Q: A phenylalanine at the end of a run of three arginines marks this site on ribosomal protein S14 from Burkholderia.

The target sequence, possibly one domain of the protein, is: MKSSKSMPALDSDDVHVEILERSDTLLVVRWVEPGRCHYGEQRWRRRFAQRTGTCALSRQVIQRGEEVFRPAERPAPANASAMISAAQVLGLQVGK

The starting minibinder, 88 residues long, is: SSEEDREYMEDLQSGFKAHMYIVFKENGSLTRELFRKGFKSDIKEEMKYASPGEKRLIKIFAAYVRKNLDAIIAEMNEEFAARLAAQQ

Co-folded model of the target and the binder:
Amino acid sequence: MKSSKSMPALDSDDVHVEILERSDTLLVVRWVEPGRCHYGEQRWRRRFAQRTGTCALSRQVIQRGEEVFRPAERPAPANASAMISAAQVLGLQVGK
Amino acid sequence: SSEEDREYMEDLQSGFKAHMYIVFKENGSLTRELFRKGFKSDIKEEMKYASPGEKRLIKIFAAYVRKNLDAIIAEMNEEFAARLAAQQ
Repeated sequence: MKSSKSMPALDSDDVHVEILERSDTLLVVRWVEPGRCHYGEQRWRRRFAQRTGTCALSRQVIQRGEEVFRPAERPAPANASAMISAAQVLGLQVGK
Repeated sequence: SSEEDREYMEDLQSGFKAHMYIVFKENGSLTRELFRKGFKSDIKEEMKYASPGEKRLIKIFAAYVRKNLDAIIAEMNEEFAARLAAQQ
């Protein structure tokens, strides 16, 4: 695997995702993608998924139309396409 | 800047709509009172971290919502009822 000293085609290190704050409409996310990007307190807003993708937190499939959180920064951050399932990040409390 | 502005406006709308869907699911419908409460809360939160250019866009969005309040509420109630039915 290529080392982190050069970042030309990097997927060499784990993405570390931490939820610092959560509510029905907003997440504050720490996103560390070594050699690519680092966001200490990134705002994510609730959205309807526009296409199929993968939850960055659970790694489960997200279907188009599902409620998700996505980065809400401008200009578009490096992880602009990332999604976190709203049901999974919020639903862990009660089993609903 | 017009493309970036459009994208920001679409993102504001998407976020607000997603919030209103939560309120709809919790209450069975969007009343005028519930809609206005969520709207005020969302505008306040967006203004908190907005750049000067973004504040201008938020004000434009807010003016649009206020001008079309009852029409937007009606459209959302109809759409959300259909969406919830499709998920069950």

How do they meet, and how is each swap in the binder judged?

A: The binder's first helix lies across that stretch of target strand, Arg45, Arg46, Arg47 and Phe48, while its second and third helices add contacts. Nothing is measured in a lab: the structures are predicted, and every effect is called from a computed assessment of the interface.

Q: What does D11Q+Y21I do in the first round?

A: It ranks far lower than the start. On the binder's first helix, Asp11 has a salt bridge and a backbone hydrogen bond with target Arg47, while Tyr21 rests against target Phe48 and Glu67. With both the charge and the ring gone, the binder cannot be placed reliably. Either loss could be responsible, and the start remains the working design.

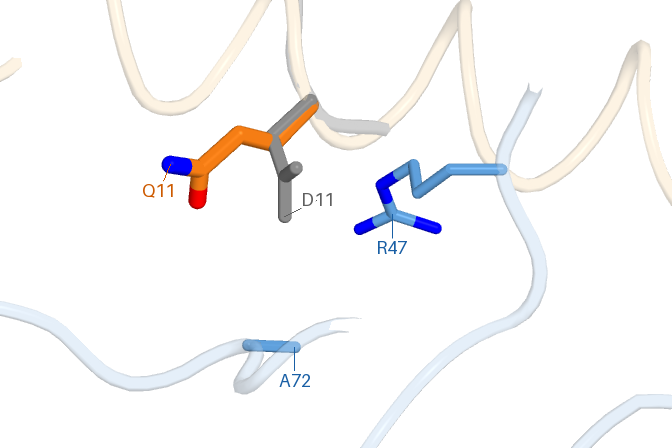
D11Q is overlaid on the earlier pose near target Arg47 and Ala72, with the old side chain gray, the new one orange and target residues blue. In every panel, a dashed line is a polar contact in that particular model; the text counts only contacts that most of the models share.

Q: How does I22V fare?

A: Predicted affinity rises. Binder Ile22, on the first helix, touches target Asp24 and Arg46, whereas valine, one carbon smaller, keeps just the Arg46 contact in this model. The smaller branched side chain may fit more comfortably, though the contacts alone don't explain the gain. Val22 enters the working design.

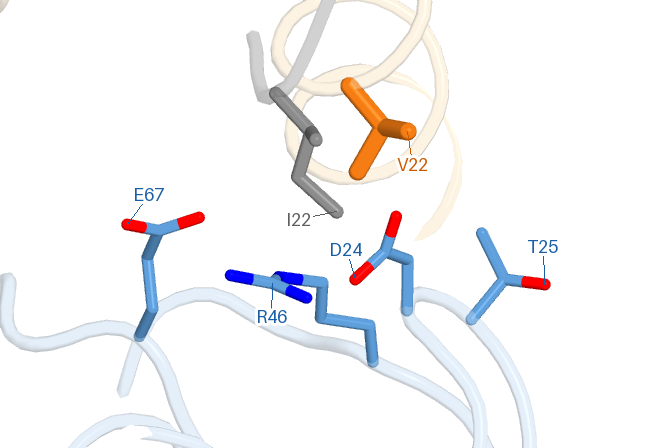
I22V is shown with target Asp24, Thr25, Arg46 and Glu67.

Q: What about R83I?

A: It ranks lower and is dropped. From the third helix, binder Arg83 lies against target Phe48 and hydrogen bonds to the backbone of target Gly65. Isoleucine is shorter, has no side-chain donor and makes no lasting contact. A salt bridge appears between binder Glu54 and target Arg74, but apparently does not compensate.

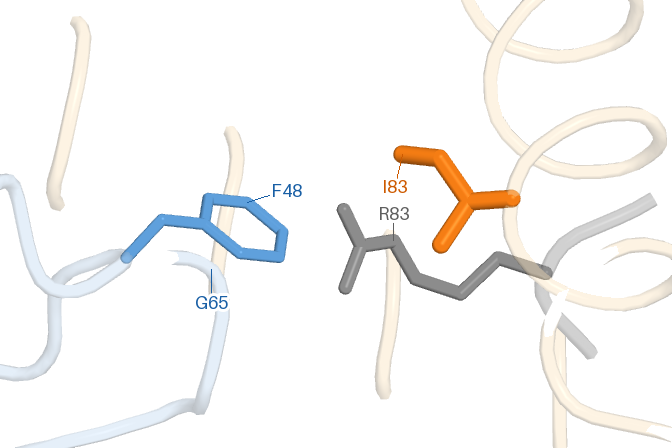
R83I is shown with target Phe48 and Gly65.

Q: What happens with D11P+S14Q?

A: The pair is predicted to destabilize the complex greatly. Binder Asp11 pairs with target Arg47, and binder Ser14, a turn along the helix, grazes target Arg47 and Phe48. The variant has no dependable docking arrangement. Proline removes the charge and may distort the helix, while glutamine adds bulk, but their effects cannot be separated.

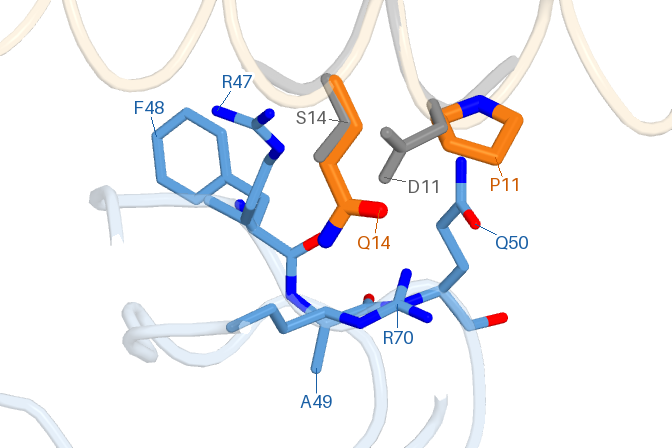
D11P+S14Q is overlaid on the earlier pose near target Arg47, Phe48 and Gln50.

Q: And D11N+Y21R?

A: It is strongly disfavored by the calculation, and the binder's placement becomes uncertain. Asparagine keeps roughly the shape of binder Asp11 without the charge that attracts target Arg47. Arginine replaces the ring beside target Phe48 with a positive group near an already positive surface. Both are plausible costs.

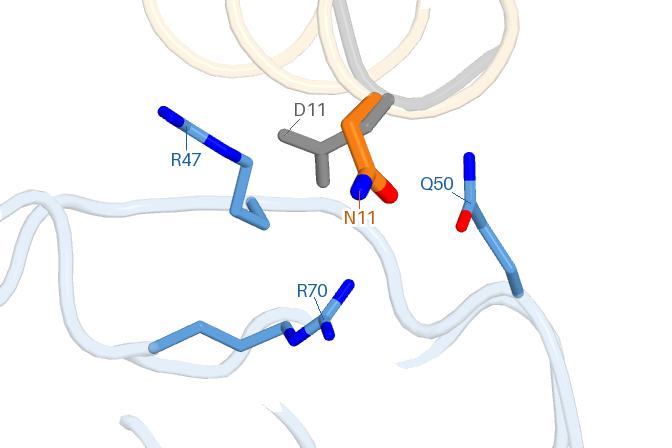
D11N is overlaid on the earlier pose near target Arg47, Gln50 and Arg70.

Q: How does D11T+Y21Q compare with the working design?

A: It ranks far lower. Threonine cannot reproduce the salt bridge to target Arg47, and glutamine offers no aromatic face to target Phe48. No trustworthy complex emerges to show new contacts, and the round does not reveal which swap matters more.

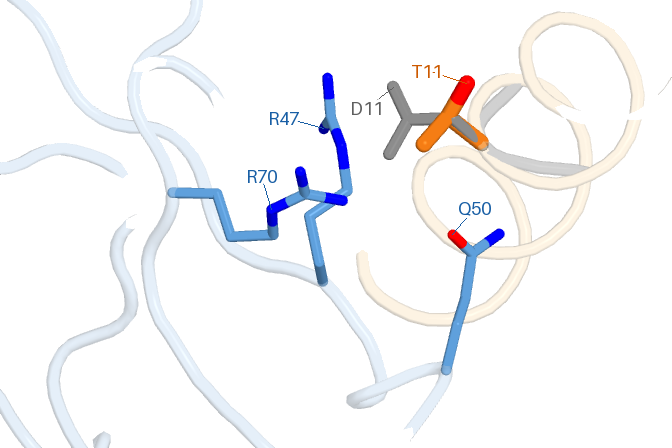
D11T is overlaid on the earlier pose beside target Arg47, Gln50 and Arg70.

Q: What does S14K do alone?

A: Predicted affinity falls sharply. Binder Ser14 only brushes target Arg47 and Phe48, yet lysine here leaves the binding mode unresolved. A long, positive side chain probably meets repulsion or crowding near target Arg47. Even a position with little contact can restrict what fits.

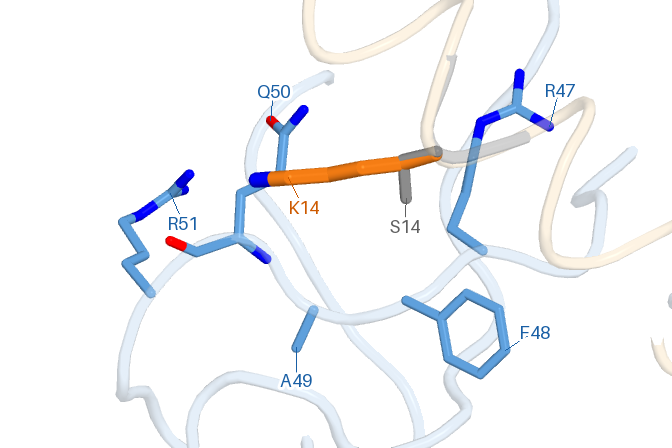
S14K is overlaid on the earlier pose near target Arg47, Phe48, Gln50 and Arg51.

Q: And Y21Q by itself?

A: It is predicted to destabilize the complex severely. Binder Tyr21 lies against target Phe48 and Glu67, and with glutamine there is no reliable docking even though binder Asp11 is intact. This isolates position 21, suggesting that a flexible amide cannot stand in for tyrosine's broad, rigid side chain.

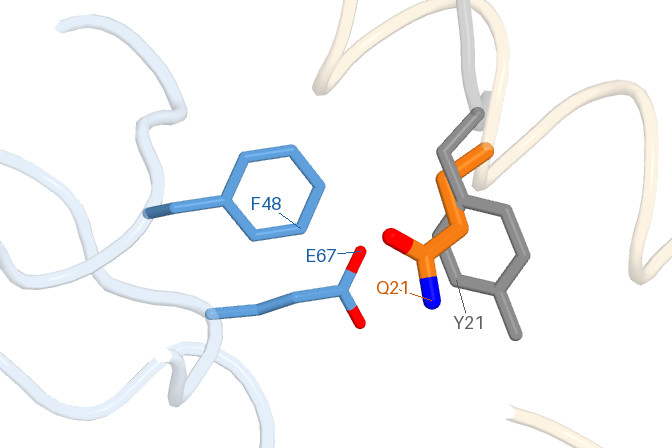
Y21Q is shown with target Phe48 and Glu67.

Q: What comes of V22E+E46R?

A: It ranks far lower, with no convincing placement. Binder Val22 touches target Arg46, and although glutamate might seem to suit an arginine, target Asp24 and Glu67 are also nearby. Binder Glu46, on the second helix, has no persistent contact in the working design, but reversing its charge makes the binder more positive. Either swap could introduce repulsion.

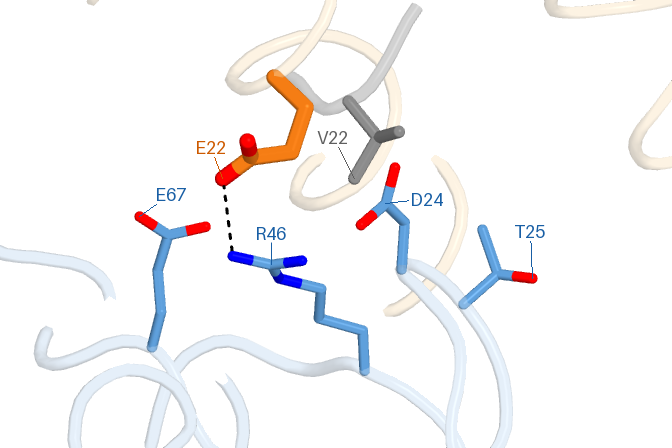
V22E is shown with target Asp24, Thr25, Arg46 and Glu67.

Q: How is R83W judged?

A: The calculation strongly disfavors it. Tryptophan could in principle stack with target Phe48, but the binder no longer settles into a clear position. The rigid ring probably cannot copy the way binder Arg83 lies along that phenylalanine while reaching the backbone of target Gly65.

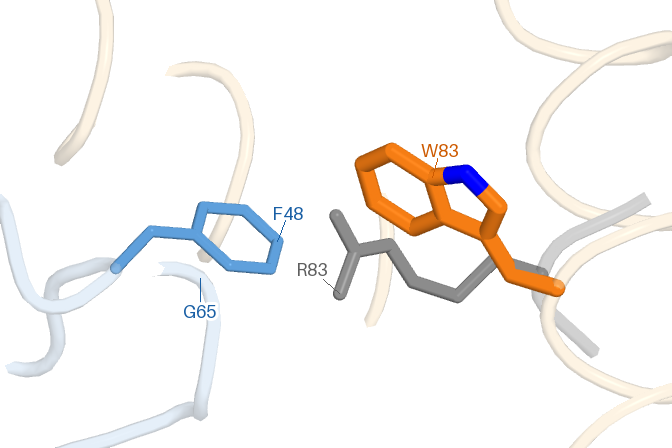
R83W is shown with target Phe48 and Gly65.

Q: What does K17W+F39L do?

A: It is predicted to stabilize the complex, and both swaps join the working design. On the first helix, binder Lys17 rests against target Phe48, which the new tryptophan only skims. Binder position 39, on the second helix, has no lasting target contact before or after. The contacts don't explain the gain; removing a positive charge or altering the binder's own packing might.

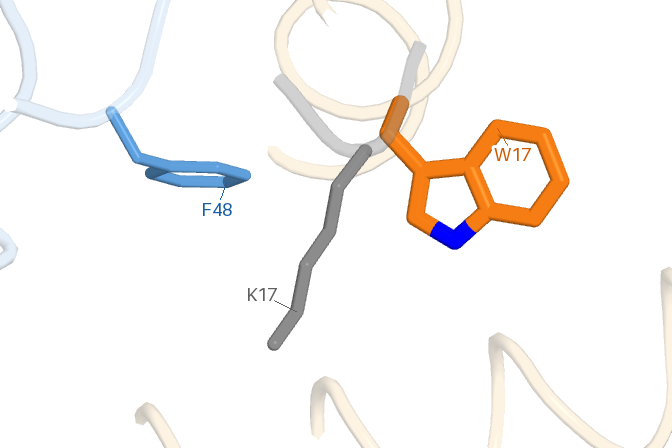
K17W is shown with target Phe48.

Q: Where does Y21M+K25N land?

A: It ranks far lower, and the bound arrangement is uncertain. Methionine removes the ring that meets target Phe48 and Glu67. Binder Lys25, a turn further on, sits near the like charge of target Arg46 but forms a salt bridge with target Glu67, so asparagine would give up an attraction along with a repulsion. Neither swap is isolated.

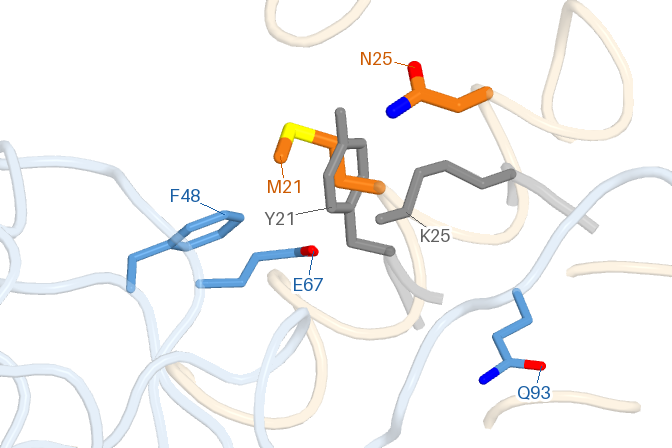
Y21M+K25N is shown with target Phe48, Glu67 and Gln93.

Q: What about V22I+I72E?

A: Predicted affinity falls steeply. In the current model binder Val22 touches target Asp24 and Arg46, as does isoleucine, and binder position 72 has no steady partner on the target either way. Contacts therefore offer no explanation. The first swap undoes an earlier gain, while the second may unsettle the fold by putting a charge at a hydrophobic position in the third helix.

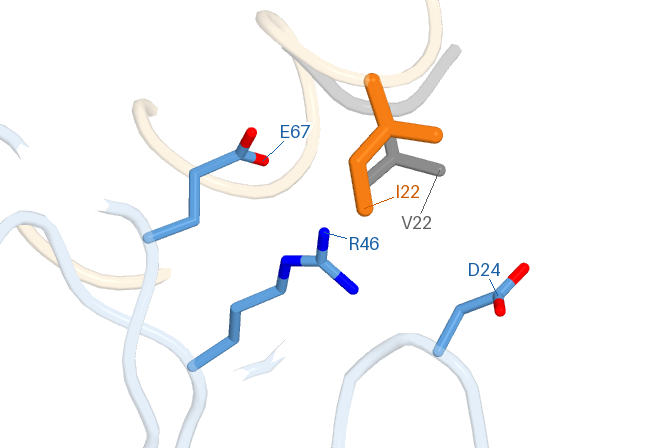
V22I is shown with target Asp24, Arg46 and Glu67.

Q: What is the effect of D11A?

A: It is heavily disfavored by the calculation. In this working design, binder Asp11 forms salt bridges with target Arg45 and Arg47, plus a backbone hydrogen bond with that Arg45. Alanine retains only a glancing contact with target Arg47. This single swap supports the inference that the carboxylate is an anchor, consistent with every paired round that removes it.

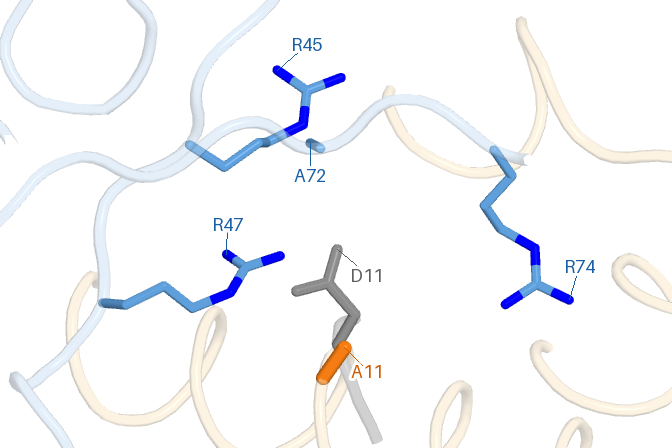
D11A is shown with target Arg45, Arg47 and Arg74.

Q: How does S14D+R36E fare?

A: It ranks higher, and both swaps are carried forward. Binder Ser14 lightly contacts target Arg46 and Arg47, and aspartate sits just as lightly against target Arg47 and Gln50. Binder position 36, on the second helix, has no sustained target contact in either form. Both swaps make the binder more negative, so general attraction to the arginines is a reasonable inference, though neither earns the credit alone.

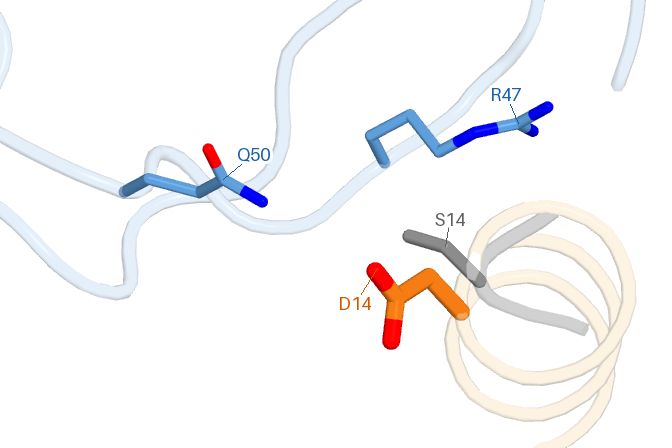
S14D is shown with target Arg47 and Gln50.

Q: And G15D+E46V?

A: The pair is predicted to destabilize the complex greatly, leaving no credible docking geometry. Binder Gly15, on the first helix, just reaches target Arg46 and Arg47, and there may be no room for a side chain, even an acidic one. Binder Glu46 now has a salt bridge with target Arg45, which valine cannot make. Either could account for the result.

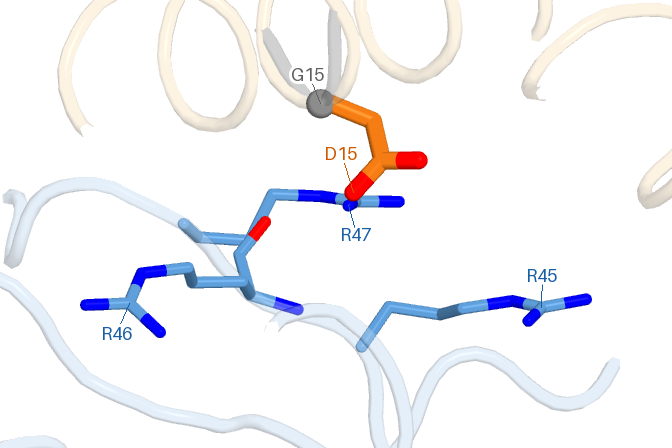
G15D is overlaid on the earlier pose near target Arg45, Arg46 and Arg47.

Q: What happens with H19R+R83G?

A: Predicted affinity falls a long way, and the binder's position becomes unclear. Binder His19, on the first helix, leans on target Thr25 in a loop, and arginine adds length and positive charge there. Glycine removes the side chain that reaches target Phe48 and Gly65. Earlier rounds make position 83 a suspect, but the share due to H19R is unknown.

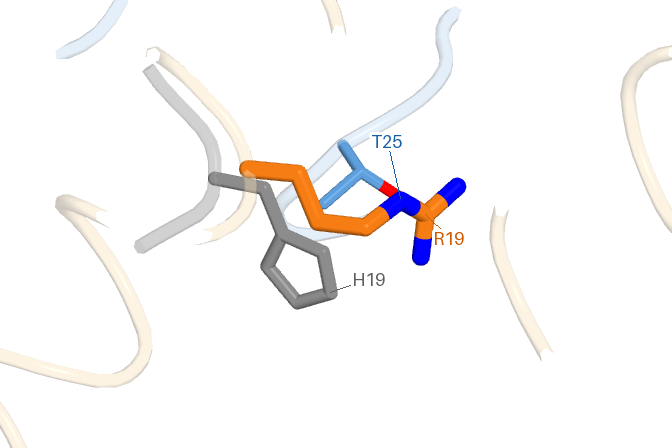
H19R is shown with target Thr25.

Q: How does R83W do in the present working design?

A: It again ranks far lower. Binder Arg83 still meets target Phe48 and the Gly65 backbone, and tryptophan again yields no reliable complex. The preference for arginine seems to survive the swaps adopted in between.

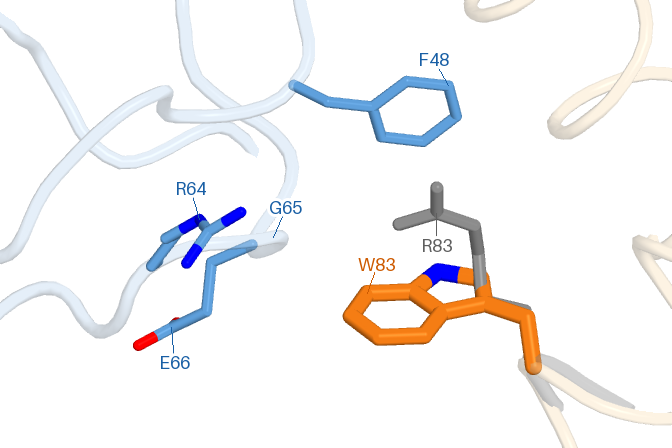
R83W is overlaid on the earlier pose near target Phe48, Arg64, Gly65 and Glu66.

Q: What does D14K+Y21F do?

A: The calculation strongly disfavors it and cannot place the binder with confidence. Lysine reverses the charge of binder Asp14 beside target Arg47 and Gln50. Phenylalanine keeps the ring that meets target Phe48 and Glu67 but lacks the hydroxyl. Since lysine at binder position 14 is disfavored alone in an earlier round, this does not establish that the hydroxyl is needed.

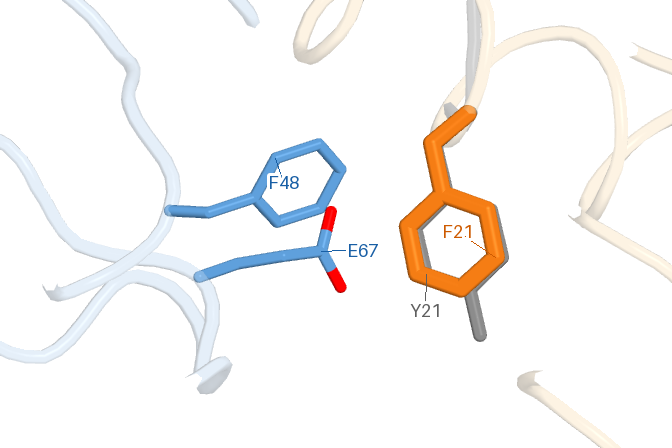
Y21F is overlaid on the earlier pose near target Phe48 and Glu67.

Q: Which design ranks highest overall?

A: The one carrying S14D+K17W+I22V+R36E+F39L, which ranks far higher than the start and has a confidently predicted interface.

Its sequence is: SSEEDREYMEDLQDGFWAHMYVVFKENGSLTRELFEKGLKSDIKEEMKYASPGEKRLIKIFAAYVRKNLDAIIAEMNEEFAARLAAQQ

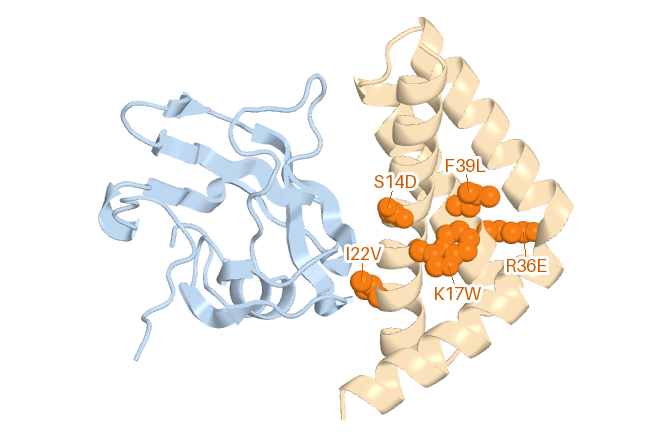
The whole final complex is shown with the target pale blue, the binder pale orange and the side chains that differ from the start as orange spheres.

Q: So what does this target want from a binder?

A: The predictions favor an acidic partner that also surrounds target Phe48. Three binder positions have the clearest support from single swaps: Asp11 supplies a carboxylate for target Arg47, Tyr21 sets an aromatic side chain against target Phe48 and Glu67, and Arg83 offers a long hydrogen bond donor that passes target Phe48 to reach the Gly65 backbone. At binder position 22, compact valine is preferred to isoleucine.

Around these, the final model has salt bridges from binder Glu45 and Glu46 to target Arg45, from binder Glu54 to target Arg74, and from binder Lys25 to target Glu67, though none is tested alone. Acids at binder positions 14 and 36 are favored as a pair, as are binder Trp17 and Leu39.

The predictions argue against replacing the three anchors or placing lysine at binder position 14. They also caution against adding acid indiscriminately: variants with a new carboxylate at binder position 15, 22 or 72 all rank far lower, although each carries a second swap that may share the blame.